# A nanobody against a DUF4222 domain-containing protein

The target was a DUF4222 domain-containing protein: MFALIQRGQIYTDRAGYPVVITRSTEHSVFFRRMDGHSGRVRISEFNNQFEHIDHQEYRQILAETEQEAHLKKLRAMKRK

The starting nanobody, numbered sequentially like the target, was: QVQLQESGGGLEQPGGSLRLSCATSGVTGIILMTGWYRQAPGKQRELVATFFLNVLAYYADFVEGRFTISRDNAKNTVYLQMNGLRPEDTAVYYCHALIRESETRDVNDYWGQGTQVTVSS

In silico complex, binder last:
Amino acid sequence: MFALIQRGQIYTDRAGYPVVITRSTEHSVFFRRMDGHSGRVRISEFNNQFEHIDHQEYRQILAETEQEAHLKKLRAMKRK
Amino acid sequence: QVQLQESGGGLEQPGGSLRLSCATSGVTGIILMTGWYRQAPGKQRELVATFFLNVLAYYADFVEGRFTISRDNAKNTVYLQMNGLRPEDTAVYYCHALIRESETRDVNDYWGQGTQVTVSS
Repeated sequence: MFALIQRGQIYTDRAGYPVVITRSTEHSVFFRRMDGHSGRVRISEFNNQFEHIDHQEYRQILAETEQEAHLKKLRAMKRK
Repeated sequence: QVQLQESGGGLEQPGGSLRLSCATSGVTGIILMTGWYRQAPGKQRELVATFFLNVLAYYADFVEGRFTISRDNAKNTVYLQMNGLRPEDTAVYYCHALIRESETRDVNDYWGQGTQVTVSS
């Protein structure tokens, strides 16, 4: 079984900031950043730059910590 | 059908305040982002403030603590409290939502009609 990059999923970048997947094609992943800008990255490079996080886990982290602290916590959840 | 309706714009003096409202209806999916953009004549539309997953608030750097985004889930309404207004805040302010549709899984942007904010010099 393989995991697909699907529209509406949340990923975090290397700094731990969230992006929302807006579209994926066979070649590219498109996403929206918190600052409102759209981004695009080749699908072969996407997993090197971004890591998936579950919506419920992300909301829980945000509710429990300030922004700087929650970025560190998101990186720790990377091992799950 | 998703509809966003803004209100609360107007004319204000420097240092004044305005509160913008955006009522949302017709949403059958998940609201991923919801907030406010603005566009001044001759400039590109830019994000002012947004909620991510209805939890995390993001503010553009130019806000500098002067604006506060808030929401009332019972009324399906998002607010922008604008304090310390400056002439450079003059723009049309648009309510925005990024929504994942429940049936198609498409992720779409939705926009209000815009409300004018004018801060006199």

All the structures and outcomes that follow are model predictions, and none has been tested at the bench.

## 1. Val107 to Ile

We began in the binder's CDR3 with Val107 to Ile, and the mutant ranked worse than the starting design. Both side chains rested against the target's Arg7 and Thr22, so the extra carbon found no new partner. Elsewhere, binder Phe52 lost contact with target Met34, though the link to this substitution was unclear.

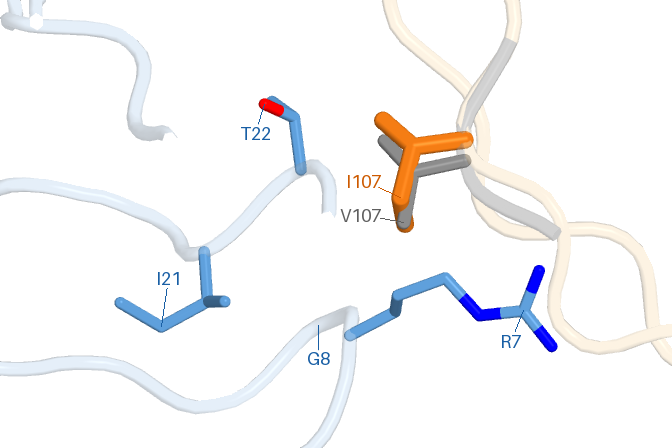
Val107 to Ile near target Arg7, Gly8 and Thr22, with the old side chain in gray, the new one in orange and target residues in blue. Throughout, dashed lines are the polar contacts of just the one model drawn; the text goes by what most predictions agree on, which may be fewer bonds.

## 2. Leu32 to His and Arg105 to Gly

Leu32 to His in CDR1, paired with Arg105 to Gly in CDR3, was predicted to be deleterious. Leu32 had made a hydrophobic contact with target Val20, while Arg105 only grazed target Gln6 and Arg7. The mutant could not be placed reliably on the target, leaving each substitution's share unresolved.

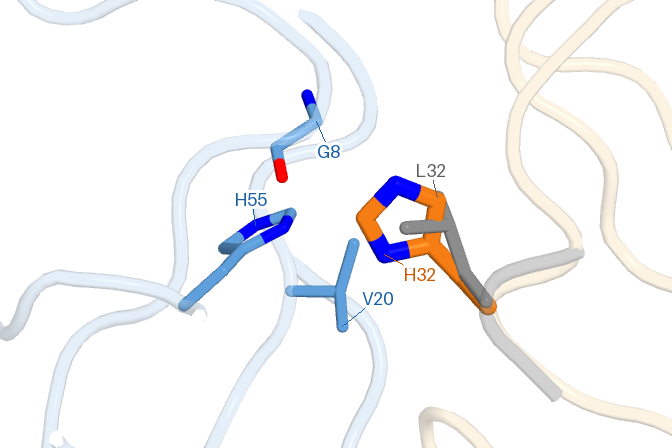
Leu32 to His, overlaid on the earlier pose, with target Gly8, Val20 and His55.

## 3. Phe52 to Val and Thr104 to Trp

With Phe52 to Val in CDR2 and Thr104 to Trp in CDR3, predicted affinity decreased. Phe52 had spanned the target's Ile10, Pro18, Val20, Met34 and Tyr58, and Thr104 had formed a backbone hydrogen bond with target Arg7. The new pose was uncertain. Valine may have been too small for that broad patch, or tryptophan too bulky for the loop.

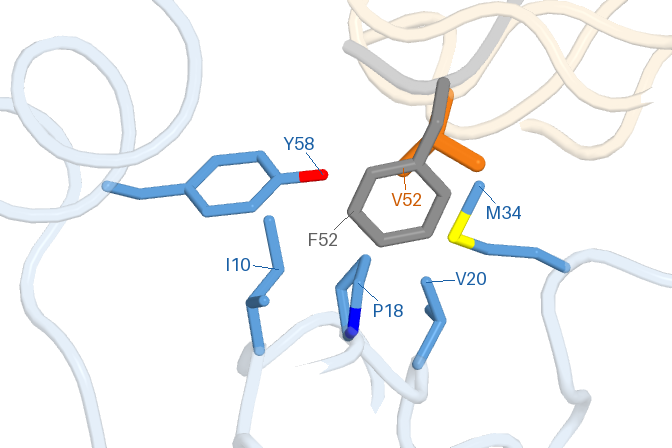
Phe52 to Val among target Ile10, Pro18, Val20, Met34 and Tyr58.

## 4. Met33 to Trp and Leu98 to Gln

Combining Met33 to Trp in CDR1 with Leu98 to Gln in CDR3 gave a mutant that scored far below the start. Both original residues had leaned on target Arg32, and Met33 also reached target Met34. No dependable complex emerged. Arginine has a long hydrocarbon stem, and either a rigid ring or a polar amide could have spoiled the fit around it.

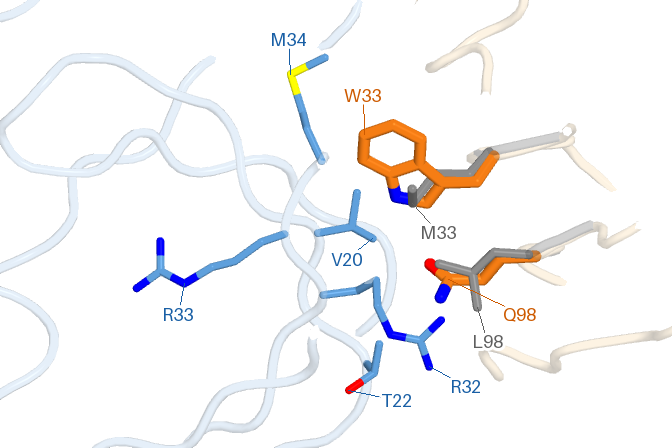
Met33 to Trp and Leu98 to Gln, overlaid on the earlier pose, near target Arg32 and Met34.

## 5. Asp106 to Glu and Val107 to Ile

Two conservative CDR3 substitutions, Asp106 to Glu and Val107 to Ile, together ranked worse. Asp106 had formed a salt bridge with target Arg7, beside the contacts of Val107. The pose became uncertain, which had not happened with Ile107 alone. Glutamate kept the charge, so its extra length may have misplaced the carboxylate.

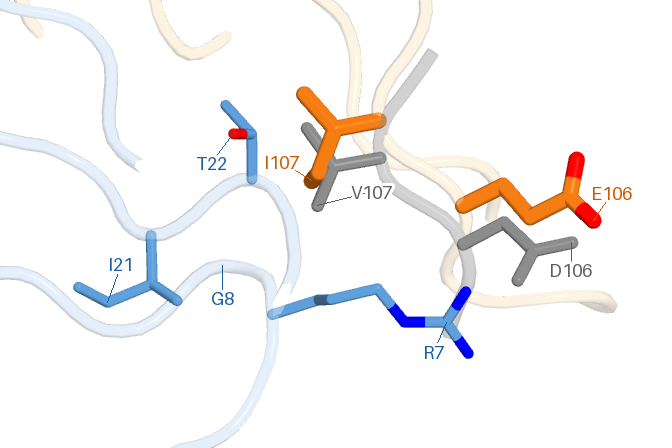
Asp106 to Glu and Val107 to Ile beside target Arg7 and Thr22.

## 6. Phe52 to Lys and Leu53 to Val

In CDR2, Phe52 to Lys with Leu53 to Val was predicted to be strongly deleterious. Next to the phenylalanine's hydrophobic patch, Leu53 had touched target Ile10, Tyr58 and Arg59. The mutant's position was unresolved, but a charge on that patch and a shorter neighbor were both plausible causes.

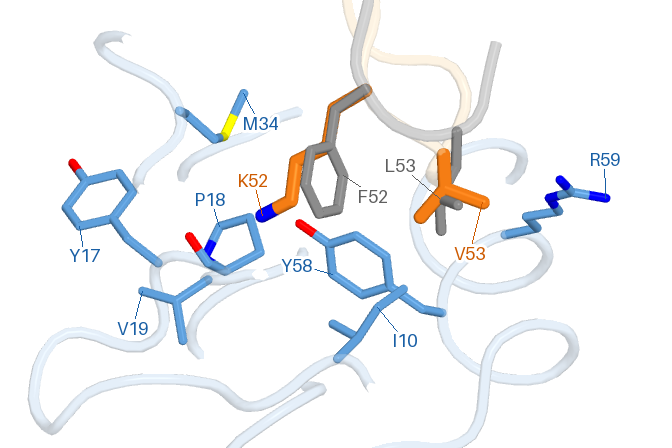
Phe52 to Lys and Leu53 to Val, overlaid on the earlier pose, with target Ile10, Pro18, Met34, Tyr58 and Arg59.

## 7. Asp109 to Ser

A single CDR3 substitution, Asp109 to Ser, made predicted affinity decrease sharply. The aspartate had formed a salt bridge with target Arg32, which a short, neutral serine could not reproduce. The mutant had no well-defined pose, suggesting that this charge pair helped anchor the nanobody.

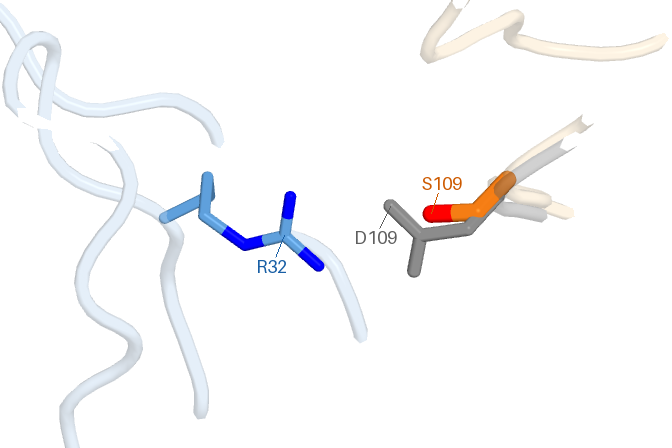
Asp109 to Ser opposite target Arg32.

## 8. Leu98 to Tyr and Asp106 to His

Leu98 to Tyr and Asp106 to His, both in CDR3, ranked far worse as a pair. Leu98 had lain against target Arg32, and Asp106 had balanced the charge of target Arg7. The modelled complex was unreliable. Crowding at one arginine, a missing acid at the other, or both could have been responsible.

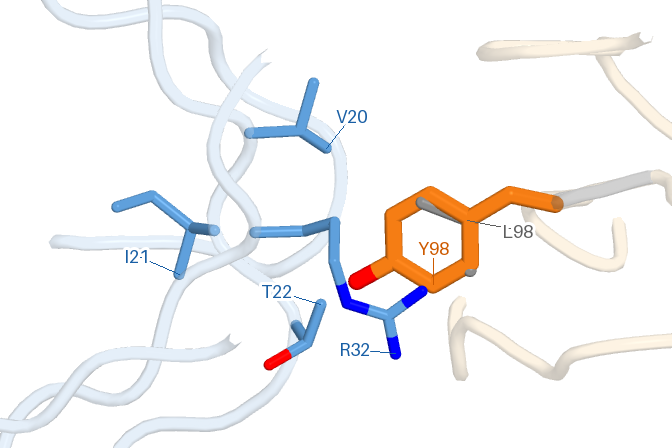
Leu98 to Tyr, overlaid on the earlier pose, near target Val20, Thr22 and Arg32.

## 9. Leu98 to Ile and Asp106 to Thr

At the same positions, Leu98 to Ile with Asp106 to Thr also scored far below the start. Again the mutant could not be placed with confidence. Isoleucine preserved leucine's size and hydrophobicity, which cast suspicion on the lost salt bridge to target Arg7, although altered branching beside target Arg32 could also have mattered.

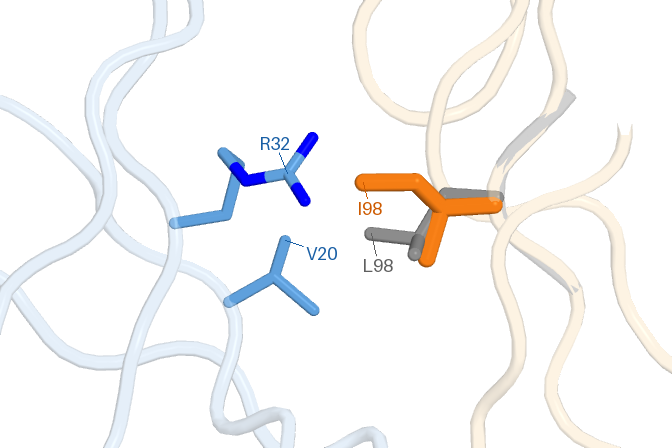
Leu98 to Ile near target Val20 and Arg32.

## 10. Leu32 to His

On its own, Leu32 to His was predicted to be deleterious. It left the pose uncertain, so it was enough to cause the kind of setback seen in mutant 2. Target Val20 offers a nonpolar surface on a strand, which probably suited leucine better than a polar imidazole ring.

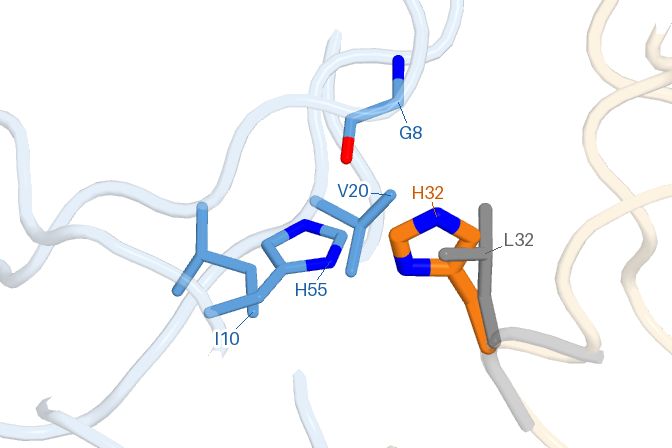
Leu32 to His, overlaid on the earlier pose, with target Gly8, Ile10, Val20 and His55.

## 11. Leu53 to Trp and Leu56 to Val

Back in CDR2, Leu53 to Trp with Leu56 to Val ranked worse. Trp53 kept target Ile10 and hydrogen-bonded to target His55, but gave up target Tyr58 and Arg59. Val56 retained leucine's partners, target Met34 and Leu62.

Elsewhere, binder Leu32 reached target Gly8, binder Val55 reached target Arg59, and binder Arg100 traded Gly8 for a hydrogen bond to the backbone of target Arg7. The new bonds apparently did not make up for the altered packing.

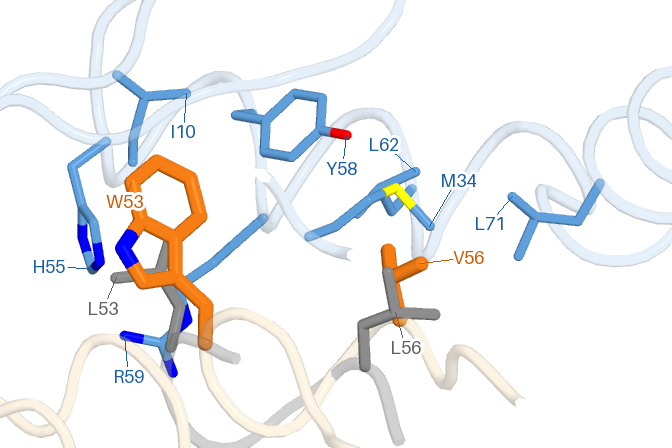
Leu53 to Trp and Leu56 to Val among target Ile10, Met34, His55, Tyr58, Arg59 and Leu62.

## 12. Leu32 to Pro

Predicted affinity decreased with Leu32 to Pro in CDR1. Leucine's contact with target Val20 gave way to an ill-defined pose. Proline is nonpolar, but it has little reach and constrains the backbone. Together with the histidine result, this suggested a need for a flexible hydrophobic side chain long enough to meet Val20.

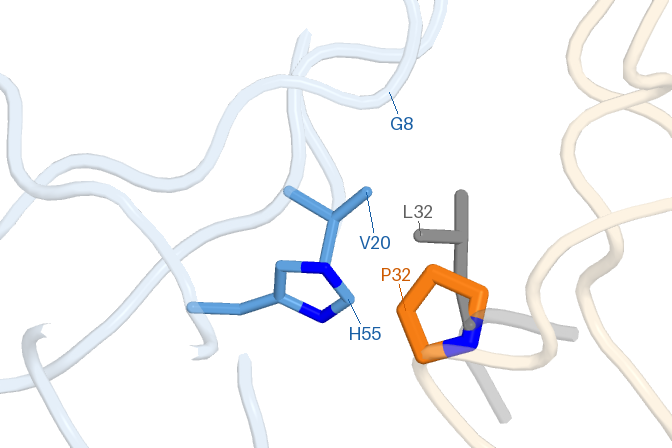
Leu32 to Pro near target Gly8, Val20 and His55.

## 13. Val107 to Thr

Val107 to Thr in CDR3 scored far below the start, which was still the best design so far. Threonine nearly matches valine's shape but replaces a methyl with a hydroxyl. No trustworthy pose remained, so the spot between target Arg7 and Thr22 probably needed nonpolar contact, even though both residues are polar.

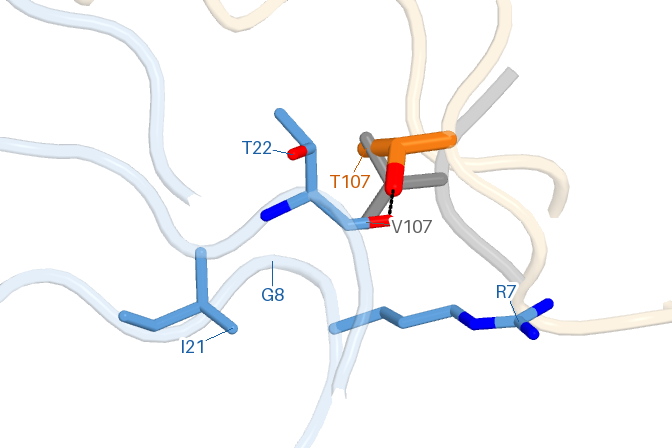
Val107 to Thr beside target Arg7 and Thr22.

## 14. Arg100 to Gln and Val107 to Ile

Arg100 to Gln with Val107 to Ile, both in CDR3, ranked better and became the best design so far. Arg100 had rested on target Gly8, whereas Gln100 hydrogen-bonded to the backbone of target Arg7. Ile107 kept valine's contacts with target Arg7 and Thr22.

Only Gln100 separated this design from mutant 1, so it supplied the gain in that background. Since arginine had made a similar bond in mutant 11, removing a positive charge near Arg7 may also have helped. Both substitutions were carried forward.

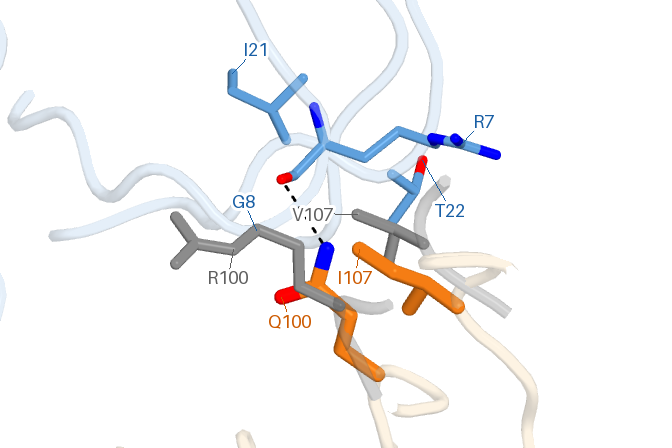
Arg100 to Gln and Val107 to Ile with target Arg7, Gly8 and Thr22.

## 15. Ala57 to Ile

Added to that design, Ala57 to Ile in CDR2 was predicted to be beneficial and was kept. Alanine had only brushed target Leu71, and isoleucine only brushed target Met34, so direct contact explained little.

The neighbors did shift. Binder Phe52 left target Ile10 and Tyr58 and gained Arg33, binder Leu56 reached target Tyr58, and binder Met33 lay against target Arg32 while losing Met34. The larger side chain may have changed how the loop sat.

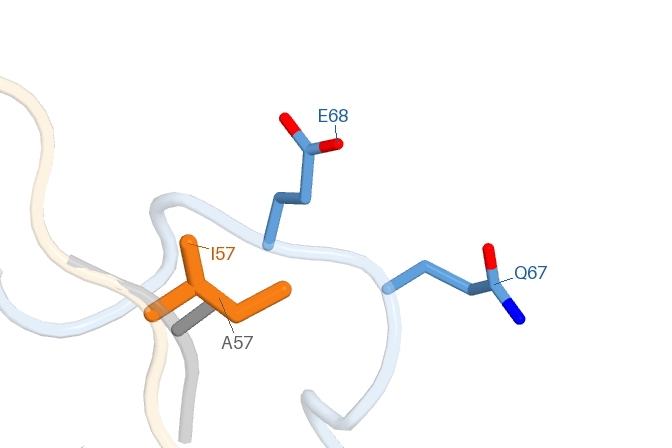
Ala57 to Ile with target Gln67 and Glu68.

## 16. Leu53 to Ile and Ile107 to Arg

Leu53 to Ile in CDR2 with Ile107 to Arg in CDR3 ranked far worse than the best design so far. Leu53 had touched target Ile10 and Tyr58, and Ile107 target Arg7 and Thr22. The mutant's pose was unreliable. A positive charge beside Arg7 was a likely liability, though the new branching at position 53 could not be cleared.

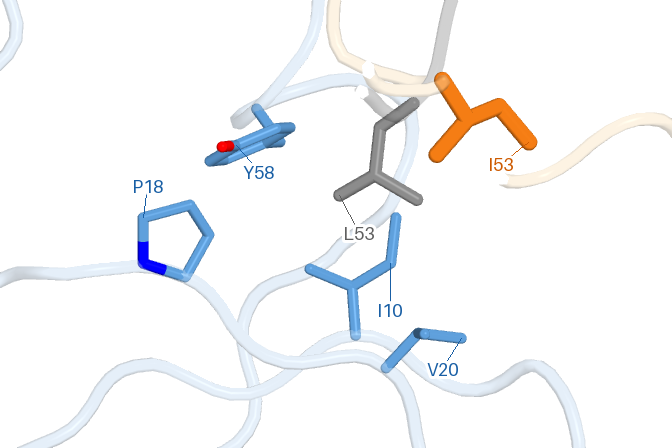
Leu53 to Ile, overlaid on the earlier pose, among target Ile10, Pro18, Val20 and Tyr58.

## 17. Arg105 to Gly

Arg105 to Gly in CDR3 was predicted to be neutral and was not kept. Arginine and glycine alike made only glancing contact with target Arg7. This side chain seemed to contribute little, consistent with His32 having caused the drop in mutant 2.

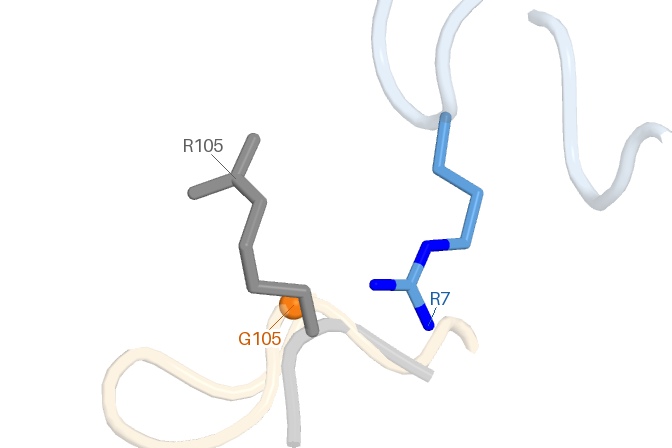
Arg105 to Gly near target Arg7.

## 18. Asn54 to Gly and Val55 to Asn

With Asn54 to Gly and Val55 to Asn in CDR2, predicted affinity increased, and both were kept. Position 54 went from skimming target Arg59 to skimming Leu62. Val55 had sat against Leu62, whereas Asn55 lay only loosely near it and target Gln67.

Nearby, binder Phe52 gained target Arg32, and binder Leu53 gained target Val20 and a backbone hydrogen bond with target Tyr58. Binder Leu56 lost target Met34 and Tyr58. Glycine and asparagine both suit tight turns, so the pair may have let the loop settle differently.

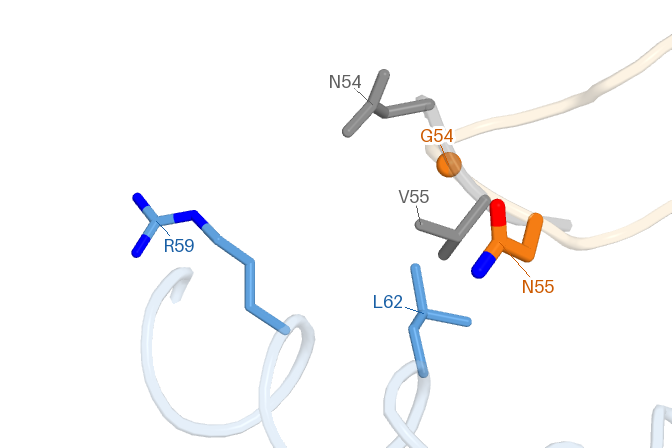
Asn54 to Gly and Val55 to Asn near target Arg59 and Leu62.

## The final design and what the target wants

Mutant 18 was the best overall, with a confidently predicted interface, and it ranked far better than the start. It carried Gly54, Asn55, Ile57, Gln100 and Ile107.

Its sequence was: QVQLQESGGGLEQPGGSLRLSCATSGVTGIILMTGWYRQAPGKQRELVATFFLGNLIYYADFVEGRFTISRDNAKNTVYLQMNGLRPEDTAVYYCHALIQESETRDINDYWGQGTQVTVSS

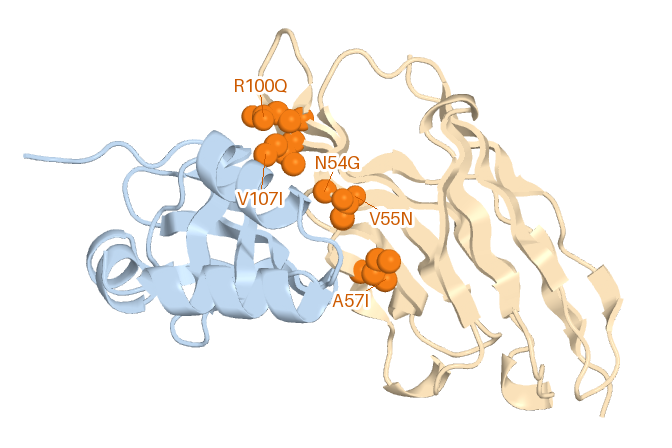
The final complex, with the target in pale blue, the binder in pale orange and the side chains changed from the start as orange spheres.

The predictions favored an acidic partner for each of two target arginines: binder Asp109 for Arg32 and Asp106 for Arg7. Nonpolar residues accompanied each pair, with binder Met33 and Leu98 against Arg32, and valine or isoleucine at 107 against Arg7 and Thr22. Binder Gln100 and Thr104 added backbone-mediated hydrogen bonds with Arg7, while Arg105 appeared dispensable.

On the target's strands, the favored designs kept leucine at binder positions 32 and 53 and an aromatic Phe52, all converging on Val20. Binder Leu56 extended the hydrophobic contact to target Pro18, Leu62 and Leu71, and binder Leu47 and Tyr58 met the target loop at Met34 and Asp35. The CDR2 residues Gly54, Asn55 and Ile57 seemed to help through loop shape, with Ile57 ending in a backbone hydrogen bond to target Gln67.

The predictions argued most directly against removing the acid at binder position 109, putting a polar residue at 107, or placing histidine or proline at 32. Changes at 33, 52, 53, 98 and 106 also accompanied losses, but only in combinations. What the models favored was preserving the salt bridges and hydrophobic center while adjusting the loop residues around them.